# Nanobody designs against a PilZ domain-containing protein from Nitrospirota bacterium

Target sequence: MDRRQHRRVPVCYLSTFSTEKKTVGNAVVLDISLGGCRVHSIALVDPGTQVDLQIALPNQPVPFAVKRALVRWARRREFGVSFMSLRPEEQESLRRLMLSARAREPIFSAGV

Starting nanobody (numbered sequentially along the chain, not by an antibody scheme): EVQLVESGGGLVQAGDSLRLSCTASGRTSNIIGWAWFRQAPGKEREFVSVISLEDGITDYADSVRGRFSISADSAKNTVYLQMNSLKPEDTAVYYCAVWSRGRSSSRFSTELSPHWGQGTQVTVSS

Modelled complex:
């Protein structure tokens, strides 16, 4: 039985985010799962902030958009979000993204 | 469409400095930020540095903070990475990337146009 409970895939995708207060930040998605992602950002955000994310996918002209992601934690110019309300189309796109990312990434040896 | 070409890599000794360049061509008027990434053999690609052209703010991965400096020359559509006090652990292929604002002209709307170059090899021997 696989004891790893989190299916986080390390990635390095350019992204942007915006908040309800019209703050816009350039960001880099550092890992991603079906439930959320970890993001590097120069712009600081507080836990509890809702953001809309756009994530640039390799070889795709249209960014993957996630609306109403919730910032769960923030530390050292990184923040983690939970995807709060994915539509079925968004969830399927995220599944395809994660499968494609895993196929291109090196095999990890870290204790996950 | 934006094309990126990295240059400036090479073989150096620990403690040396090296300056990488990345020049964009094509549709460059919409660039709003630049980043550098690197990938060492057998490791994941990792973030190195970022600059936002909208406010000039920069940031760095902890592993390079204080040693690397990012800058941009918008007139030349070029980003630079000055790498000082190089260590063998800095050995990697270095890639640049850009954020571009999309064809939609809303100032509150950003469309990503992720473009990766082919990379430039940096090798630091001890």
């Amino acid at each position: 039985m696989d004891r790893r409970q989190h299916r986080r895939v390390p990635v390095c995708y350019l992204s942007t985010f915006s908040t309800e207060k019209k703050t816009v930040g350039n960001a880099v998605v550092l890992d991603i799962s079906l439930g959320g992602c970890r993001v590097h950002s120069i712009a600081l955000v507080d836990p509890g902030t809702q953001v809309d994310l756009q994530i640039a996918l390799p070889n795709q002209p249209v960014p993957f958009a996630v609306k109403r992601a919730l910032v769960r934690w923030a530390r050292r110019r990184e923040f983690g979000v939970s995807f709060m309300s994915l539509r079925p189309e968004e969830q399927e796109s995220l599944r395809r993204l994660m499968l494609s990312a895993r196929a291109r990434e090196p095999i990890f040896s870290a204790g996950v | 469409e934006v094309q990126l070409v990295e240059s400036g890599g090479g073989l150096v000794q620990a403690g040396d400095s090296l300056r990488l360049s990345c020049t964009a061509s094509g549709r460059t008027s919409n660039i709003i930020g630049w980043a550098w990434f690197r990938q060492a053999p057998g490791k994941e690609r990792e973030f190195v540095s970022v600059i936002s052209l909208e406010d000039g703010i920069t940031d760095y991965a902890d592993s390079v903070r204080g040693r690397f400096s990012i800058s941009a020359d918008s007139a030349k559509n070029t980003v630079y990475l000055q790498m000082n006090s190089l260590k063998p652990e800095d050995t990697a292929v270095y890639y640049c990337a850009v954020w571009s604002r999309g064809r939609s002209s809303s100032r509150f709307s950003t469309e990503l146009s992720p473009h990766w170059g082919q990379g430039t090899q940096v090798t630091v021997s001890s």

All structures and outcomes here are computed predictions, and none has been checked by experiment.

## CDR3 and the target's strands

The first design made p.Trp99Met in the starting binder, which served as the reference. Trp99, in CDR3, had rested on the target's Leu14, Asn26, Ala27 and Val28 and hydrogen-bonded to the backbone of Ser15. Predicted affinity decreased sharply, and no reliable binding mode emerged. Methionine has neither the broad ring nor the NH donor of tryptophan, so it probably could not replace either interaction.

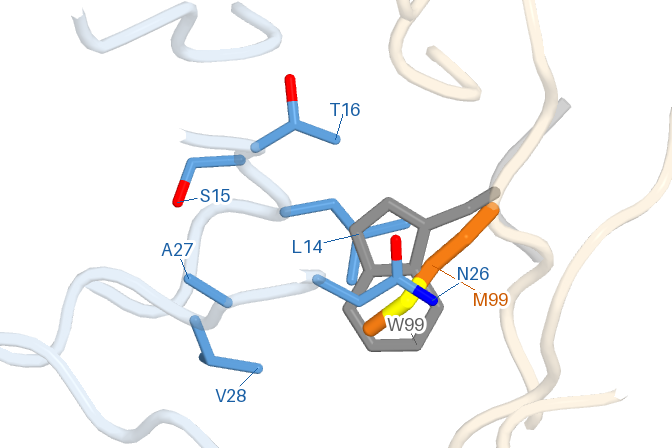
p.Trp99Met laid onto the earlier pose near target Leu14, Ser15, Asn26 and Val28, with the old side chain gray, the new one orange and target residues blue. Throughout, dashed lines are the polar contacts of just the one model drawn; the discussion ignores those that don't recur across predictions.

Next came p.Gly33Arg, p.Asp59Glu and p.Leu112Ile. Gly33 had grazed the target's Asn26, Asp59 had formed a hydrogen bond to its His40 and a salt bridge to its Arg77, and Leu112 had lain against its Ser15, Thr16, Gln54 and Ala56. This was a far poorer predicted binder, with no dependable placement on the target. Crowding at position 33, an overlong acid at 59 or altered branching at 112 could each have been responsible.

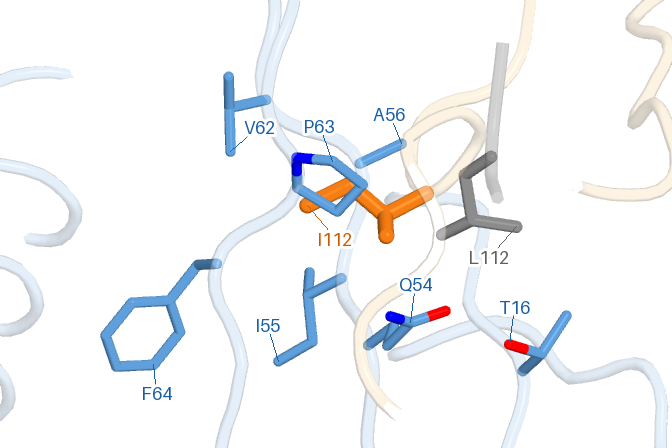
p.Leu112Ile laid onto the earlier pose, with target Thr16, Gln54, Ala56 and Pro63.

## CDR2 and the end of CDR3

Another design combined p.Ile57Arg, p.Glu111Leu and p.Pro114Ala. Ile57 had leaned on the target's Ile42, Glu111 had lacked a steady partner, and Pro114 had only brushed the target's Leu14. Predicted affinity increased, and this became the reference. In a shifted pose, Arg57 kept the Ile42 contact, Leu111 skimmed Gln54 and Ala114 settled against Leu14. The backbones of binder residues 110 and 112 gained hydrogen bonds to the target's Gln54, although binder Trp99 lost its packing on Ala27 and binder Arg65 came near the like-charged target Arg77. A closer fit of CDR3 may explain the gain, but no single substitution could be credited.

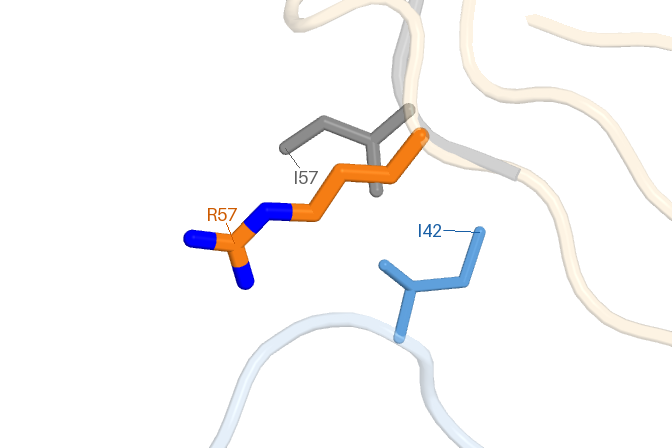
p.Ile57Arg beside target Ile42.

The substitutions p.Ser52Thr and p.Phe108Leu followed. The binder's Ser52 had lightly touched the target's Asn26 and Ile42, while its Phe108 had lain on the target's Asp52 and Lys67. The pair was expected to help and was carried into the reference. Thr52 made the same faint contacts, and Leu108 had no lasting ones. Binder Trp99 regained its packing on the target's Ala27 and hydrogen-bonded to that residue's backbone, while binder Arg45 and Leu112 lost contact with the target's Phe108 and Pro63, respectively. The benefit may have been indirect, through better seating of Trp99.

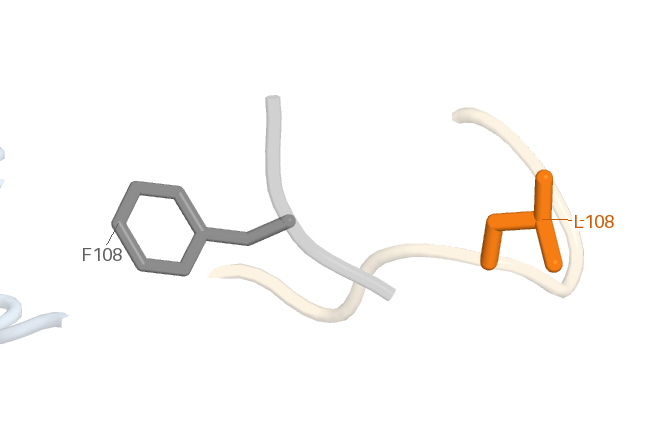
p.Phe108Leu with the old binder laid onto the new pose and no target residue close enough to draw.

With p.Leu111Trp and p.Ala114Ser, a design replaced residues that by then rested on the target's Pro63 and Leu14, respectively. It was predicted to bind much more weakly. The pose moved, with Trp111 covering the target's Val62 and Pro63 and Ser114 still against Leu14. The large ring may have displaced the loop, or the hydroxyl may have suited a hydrophobic neighbor poorly.

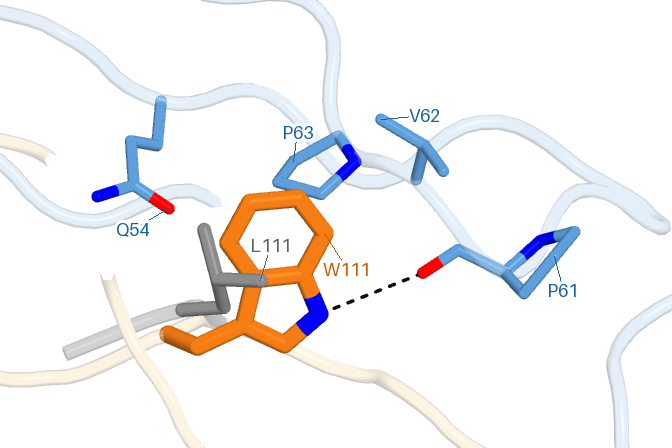
p.Leu111Trp with target Gln54, Val62 and Pro63.

The reversion p.Arg57Ile was paired with p.Ala114Val, at the binder's contacts with target Ile42 and Leu14. A large decrease in predicted affinity followed, and the complex could not be modelled with confidence. Valine may have been too bulky beside Leu14, but its effect could not be separated from the loss of arginine.

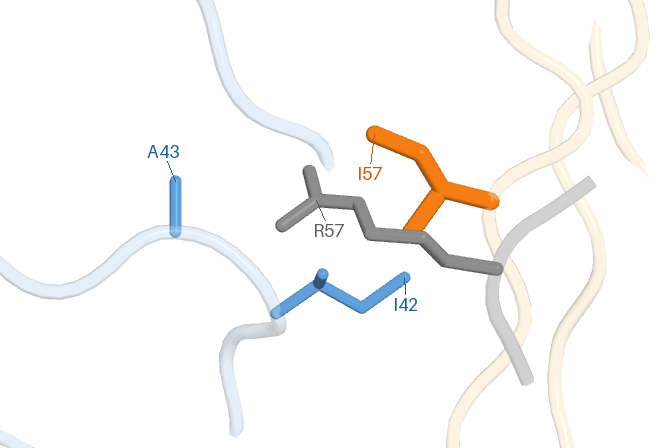
p.Arg57Ile with target Ile42 and Ala43.

On its own, p.Thr110Arg changed a residue whose backbone had hydrogen-bonded to the target's Gln54. Predicted affinity was essentially unchanged, and the reference was kept. Arg110 only grazed Gln54, without the hydrogen bond, suggesting that little depended on threonine here.

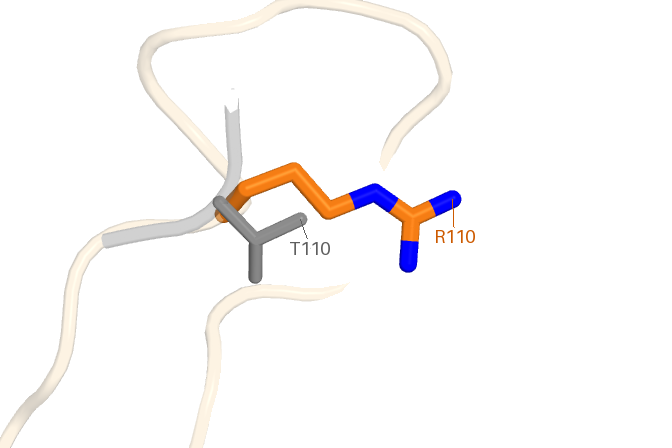
p.Thr110Arg, with no target residue close enough to draw.

## CDR1, CDR2 and the base of CDR3

One design brought together p.Gly33Val, p.Ala97Pro and p.Val98Ala. Gly33 had been in marginal contact with the target's Asn26, and Ala97 and Val98 with its Leu14. The combination was expected to hurt badly and gave no credible pose. These residues lie where the loops leave the nanobody's core, so added bulk, a proline or lost packing might have distorted the binding surface. Both replacements of Gly33 had fared poorly, though neither was tried alone.

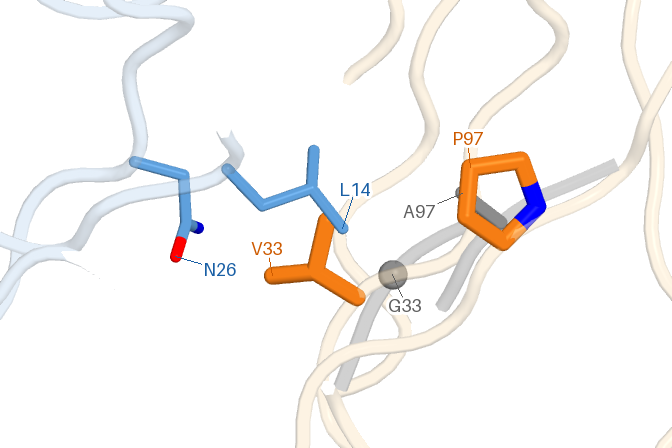
p.Gly33Val and p.Ala97Pro with target Leu14 and Asn26.

The substitution p.Arg57Ile was then combined with p.Thr110Arg, altering the residues that had touched the target's Ile42 and bonded to its Gln54. The result was a much poorer predicted binder. The pose shifted, with Ile57 still on Ile42 and Arg110 at the fringe of Gln54. Since p.Thr110Arg alone had been neutral on the same reference, losing Arg57 was the likely cause. Simple hydrophobic contact with Ile42 was apparently not all that arginine supplied.

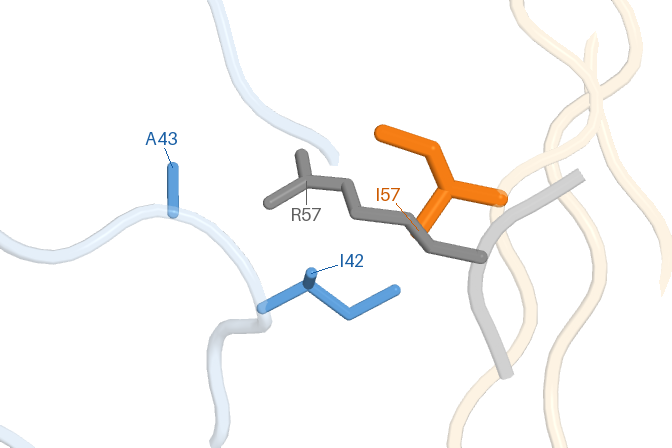
p.Arg57Ile next to target Ile42 and Ala43.

In CDR1, p.Ile32Tyr replaced a side chain that had rested against the target's Asn26. This design was predicted to bind more tightly and took over as the reference. Tyr32 kept that contact and added a hydrogen bond to the target's Thr16. Binder Thr52 also closed onto Asn26, while Trp99 gave up its hydrogen bond to the backbone of target Ala27. Tyrosine probably suited these polar strand residues because its ring can pack while its hydroxyl reaches a further partner.

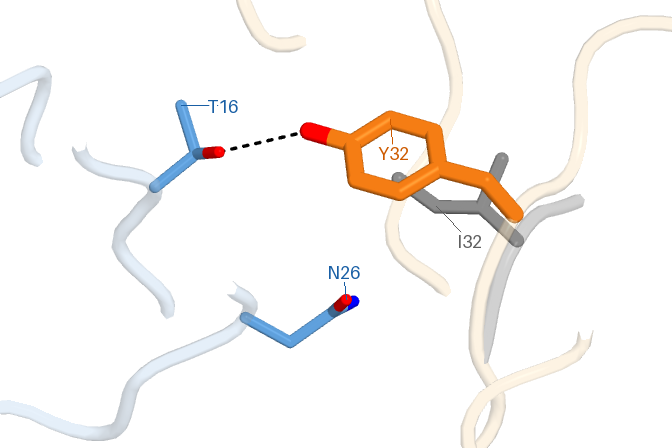
p.Ile32Tyr with target Thr16 and Asn26.

## The CDR3 loop

The next design carried p.Ser105Ala and p.Thr110Arg. Ser105 had made no persistent contact, and Thr110 had bonded through its backbone to the target's Gln54. Predicted affinity stayed about level, and neither substitution was adopted. Ala105 remained unengaged and Arg110 preserved the backbone bond, so the interface seemed to use neither side chain.

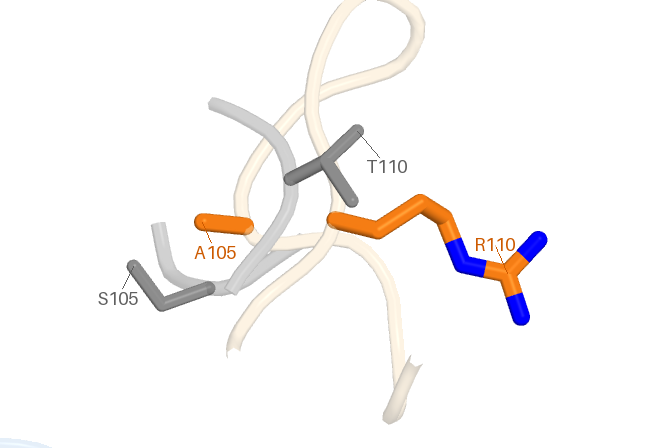
p.Thr110Arg and p.Ser105Ala, with no target residue near enough to show.

The substitution p.Thr110Arg was also made alone on the Tyr32 reference, again at the backbone contact with target Gln54. It was expected neither to help nor to hurt and was left out. The hydrogen bond persisted, as is plausible for a main-chain interaction. A salt bridge between binder Asp62 and target Arg76 appeared without evident benefit.

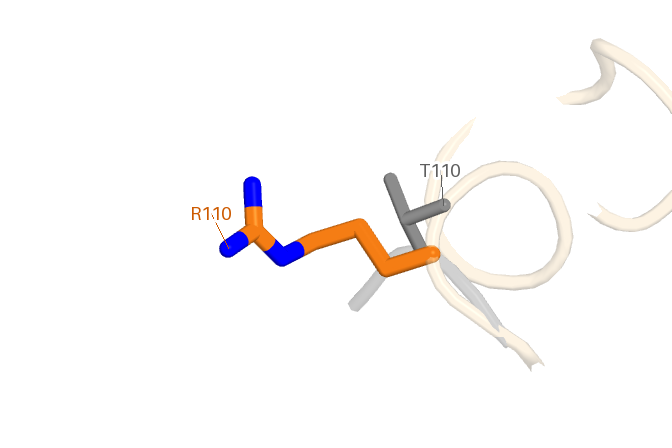
p.Thr110Arg, shown without target residues because none lies close enough.

With p.Ser106Asn, a design changed a residue that had no regular partner on the target. It was predicted to bind about as well as the reference, which stayed in place. Asn106 found no partner either, consistent with a harmless exchange of small polar groups away from the interface.

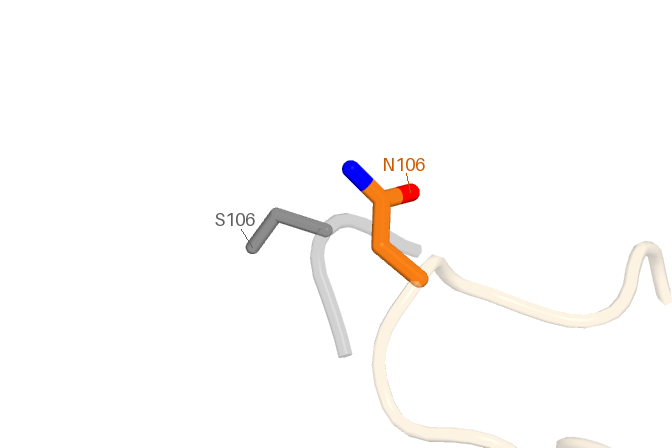
p.Ser106Asn with the old binder laid onto the new pose and no target residue in drawing range.

The substitution p.Ser100Arg, directly after Trp99, likewise replaced a residue without steady target contact. Predicted affinity decreased steeply. Arg100 made no stable contact either, so the contacts did not explain the loss. A long, charged side chain may have disturbed the loop that positions Trp99.

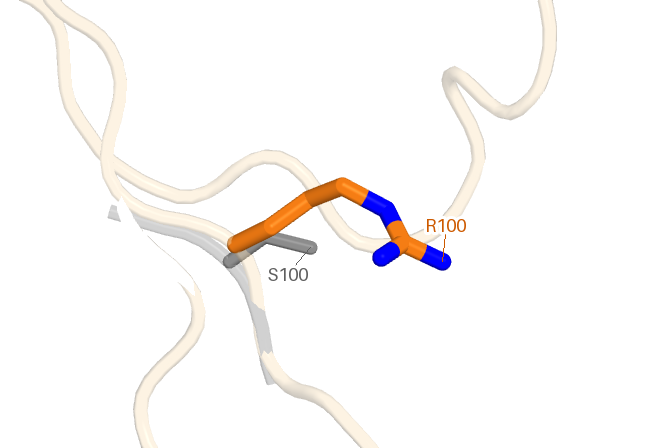
p.Ser100Arg, with no target residue close enough to draw.

Leu112, changed by p.Leu112Arg, had nestled among the target's Ser15, Thr16, Gln54 and Ala56, with a backbone hydrogen bond to Gln54. This design was predicted to bind far more weakly. The pose shifted, Arg112 held no steady contact, and binder Leu111 moved from the target's Pro63 onto Ser15 and Thr16. The bond from binder Thr110 to Gln54 and the packing of Thr52 on Asn26 also disappeared, and a salt bridge from binder Asp62 to target Arg76 did not compensate. This uncharged patch probably accommodated a compact hydrophobic group much better than a long cation.

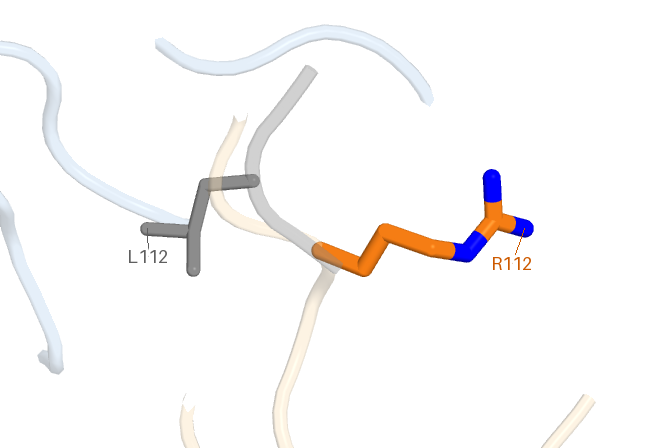
p.Leu112Arg with the old binder laid onto the new pose and no target residue near enough to show.

## Contacts around the target's Thr16, Ile42, Leu14 and Arg87

The reversions p.Tyr32Ile and p.Arg57Ile were made together. Tyr32 had engaged the target's Thr16 and Asn26, and in this reference Arg57 had both packed on the target's Ile42 and hydrogen-bonded to its backbone. Predicted affinity decreased greatly. The isoleucines still touched Asn26 and Ile42, but both hydrogen bonds were gone. Binder Thr52 also left Asn26, and Trp99 traded packing on target Ala27 for a bond to its backbone. Together with the earlier designs, this suggested that both positions benefited from polar groups that isoleucine lacks.

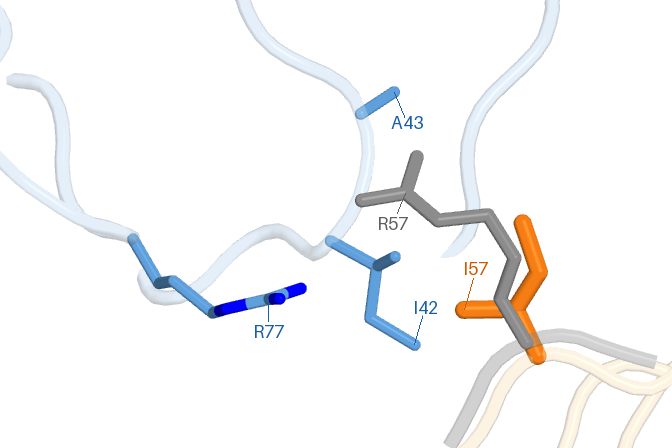
p.Arg57Ile with target Ile42, Ala43 and Arg77.

The single substitution p.Ala114Ile enlarged a residue that had sat against the target's Leu14. It produced a far poorer predicted binder, for which no trustworthy pose was found. There was probably little room beyond a methyl group, a reading that also fitted the earlier design containing Val114.

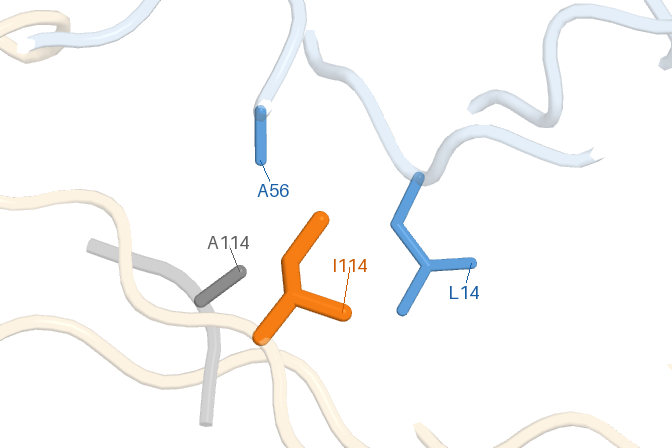
p.Ala114Ile with target Leu14 and Ala56.

A further design combined p.Gly102Pro, p.Arg107Pro and p.Thr110Arg. Gly102 had lacked a steady contact, Arg107 had lain near the like-charged target Arg87, and Thr110 had bonded to the target's Gln54. The set was expected to hurt, though less severely than the other losses. Neither proline engaged the target, Arg110 kept the backbone bond, and binder Trp116 lost its contact with target Leu14. As p.Thr110Arg was neutral alone, one or both prolines probably constrained CDR3 unfavorably, outweighing any relief of charge repulsion.

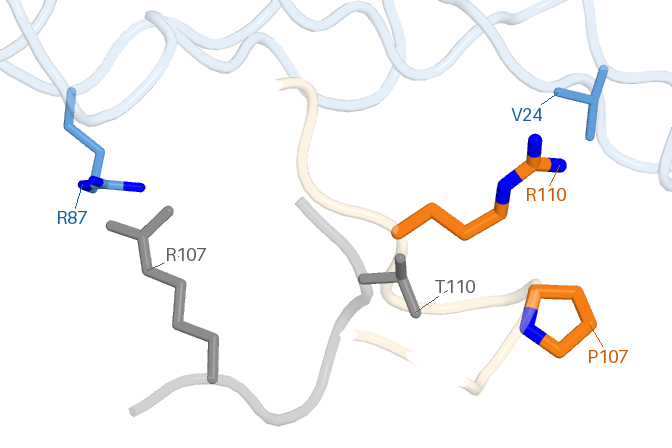
p.Thr110Arg and p.Arg107Pro with target Val24 and Arg87.

## The whole interface

The best design overall carried p.Ile32Tyr, p.Ser52Thr, p.Ile57Arg, p.Phe108Leu, p.Glu111Leu and p.Pro114Ala. It was predicted to bind far more tightly than the starting nanobody, with a confidently modelled interface.

Final sequence: EVQLVESGGGLVQAGDSLRLSCTASGRTSNIYGWAWFRQAPGKEREFVSVITLEDGRTDYADSVRGRFSISADSAKNTVYLQMNSLKPEDTAVYYCAVWSRGRSSSRLSTLLSAHWGQGTQVTVSS

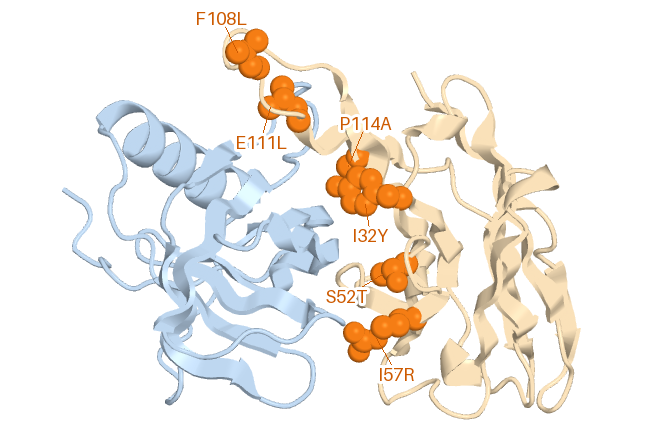
The final complex, with the target pale blue, the binder pale orange and side chains that differ from the start as orange spheres.

The predictions favored close hydrophobic packing around the target's Leu14 and Val28. Binder Trp99 was central, offering a broad ring and a hydrogen bond to the target's Ser15 backbone, with a small Ala114 beside Leu14. Framework Phe37, Phe47 and Trp116 completed this surface but were never varied. Nearby, the predictions favored leucine at binder position 112, against target Ser15, Thr16, Gln54 and Ala56.

At the edges, they favored side chains that both pack and hydrogen-bond: Tyr32 for the target's Thr16 and Asn26, and Arg57 for its Ile42. Binder Asp59 paired with target His40 and Arg77, and Leu111 covered target Pro63, although neither was tested in isolation. Binder positions 105, 106 and 110 tolerated the substitutions tried.

The changes to avoid, according to the predictions, were methionine at binder position 99, arginine at 100 or 112, a bulky branched residue at 114, and a return to isoleucine at 57. Larger residues at 33, tryptophan at 111 and new prolines in CDR3 were also suspect, but only on the evidence of combined substitutions.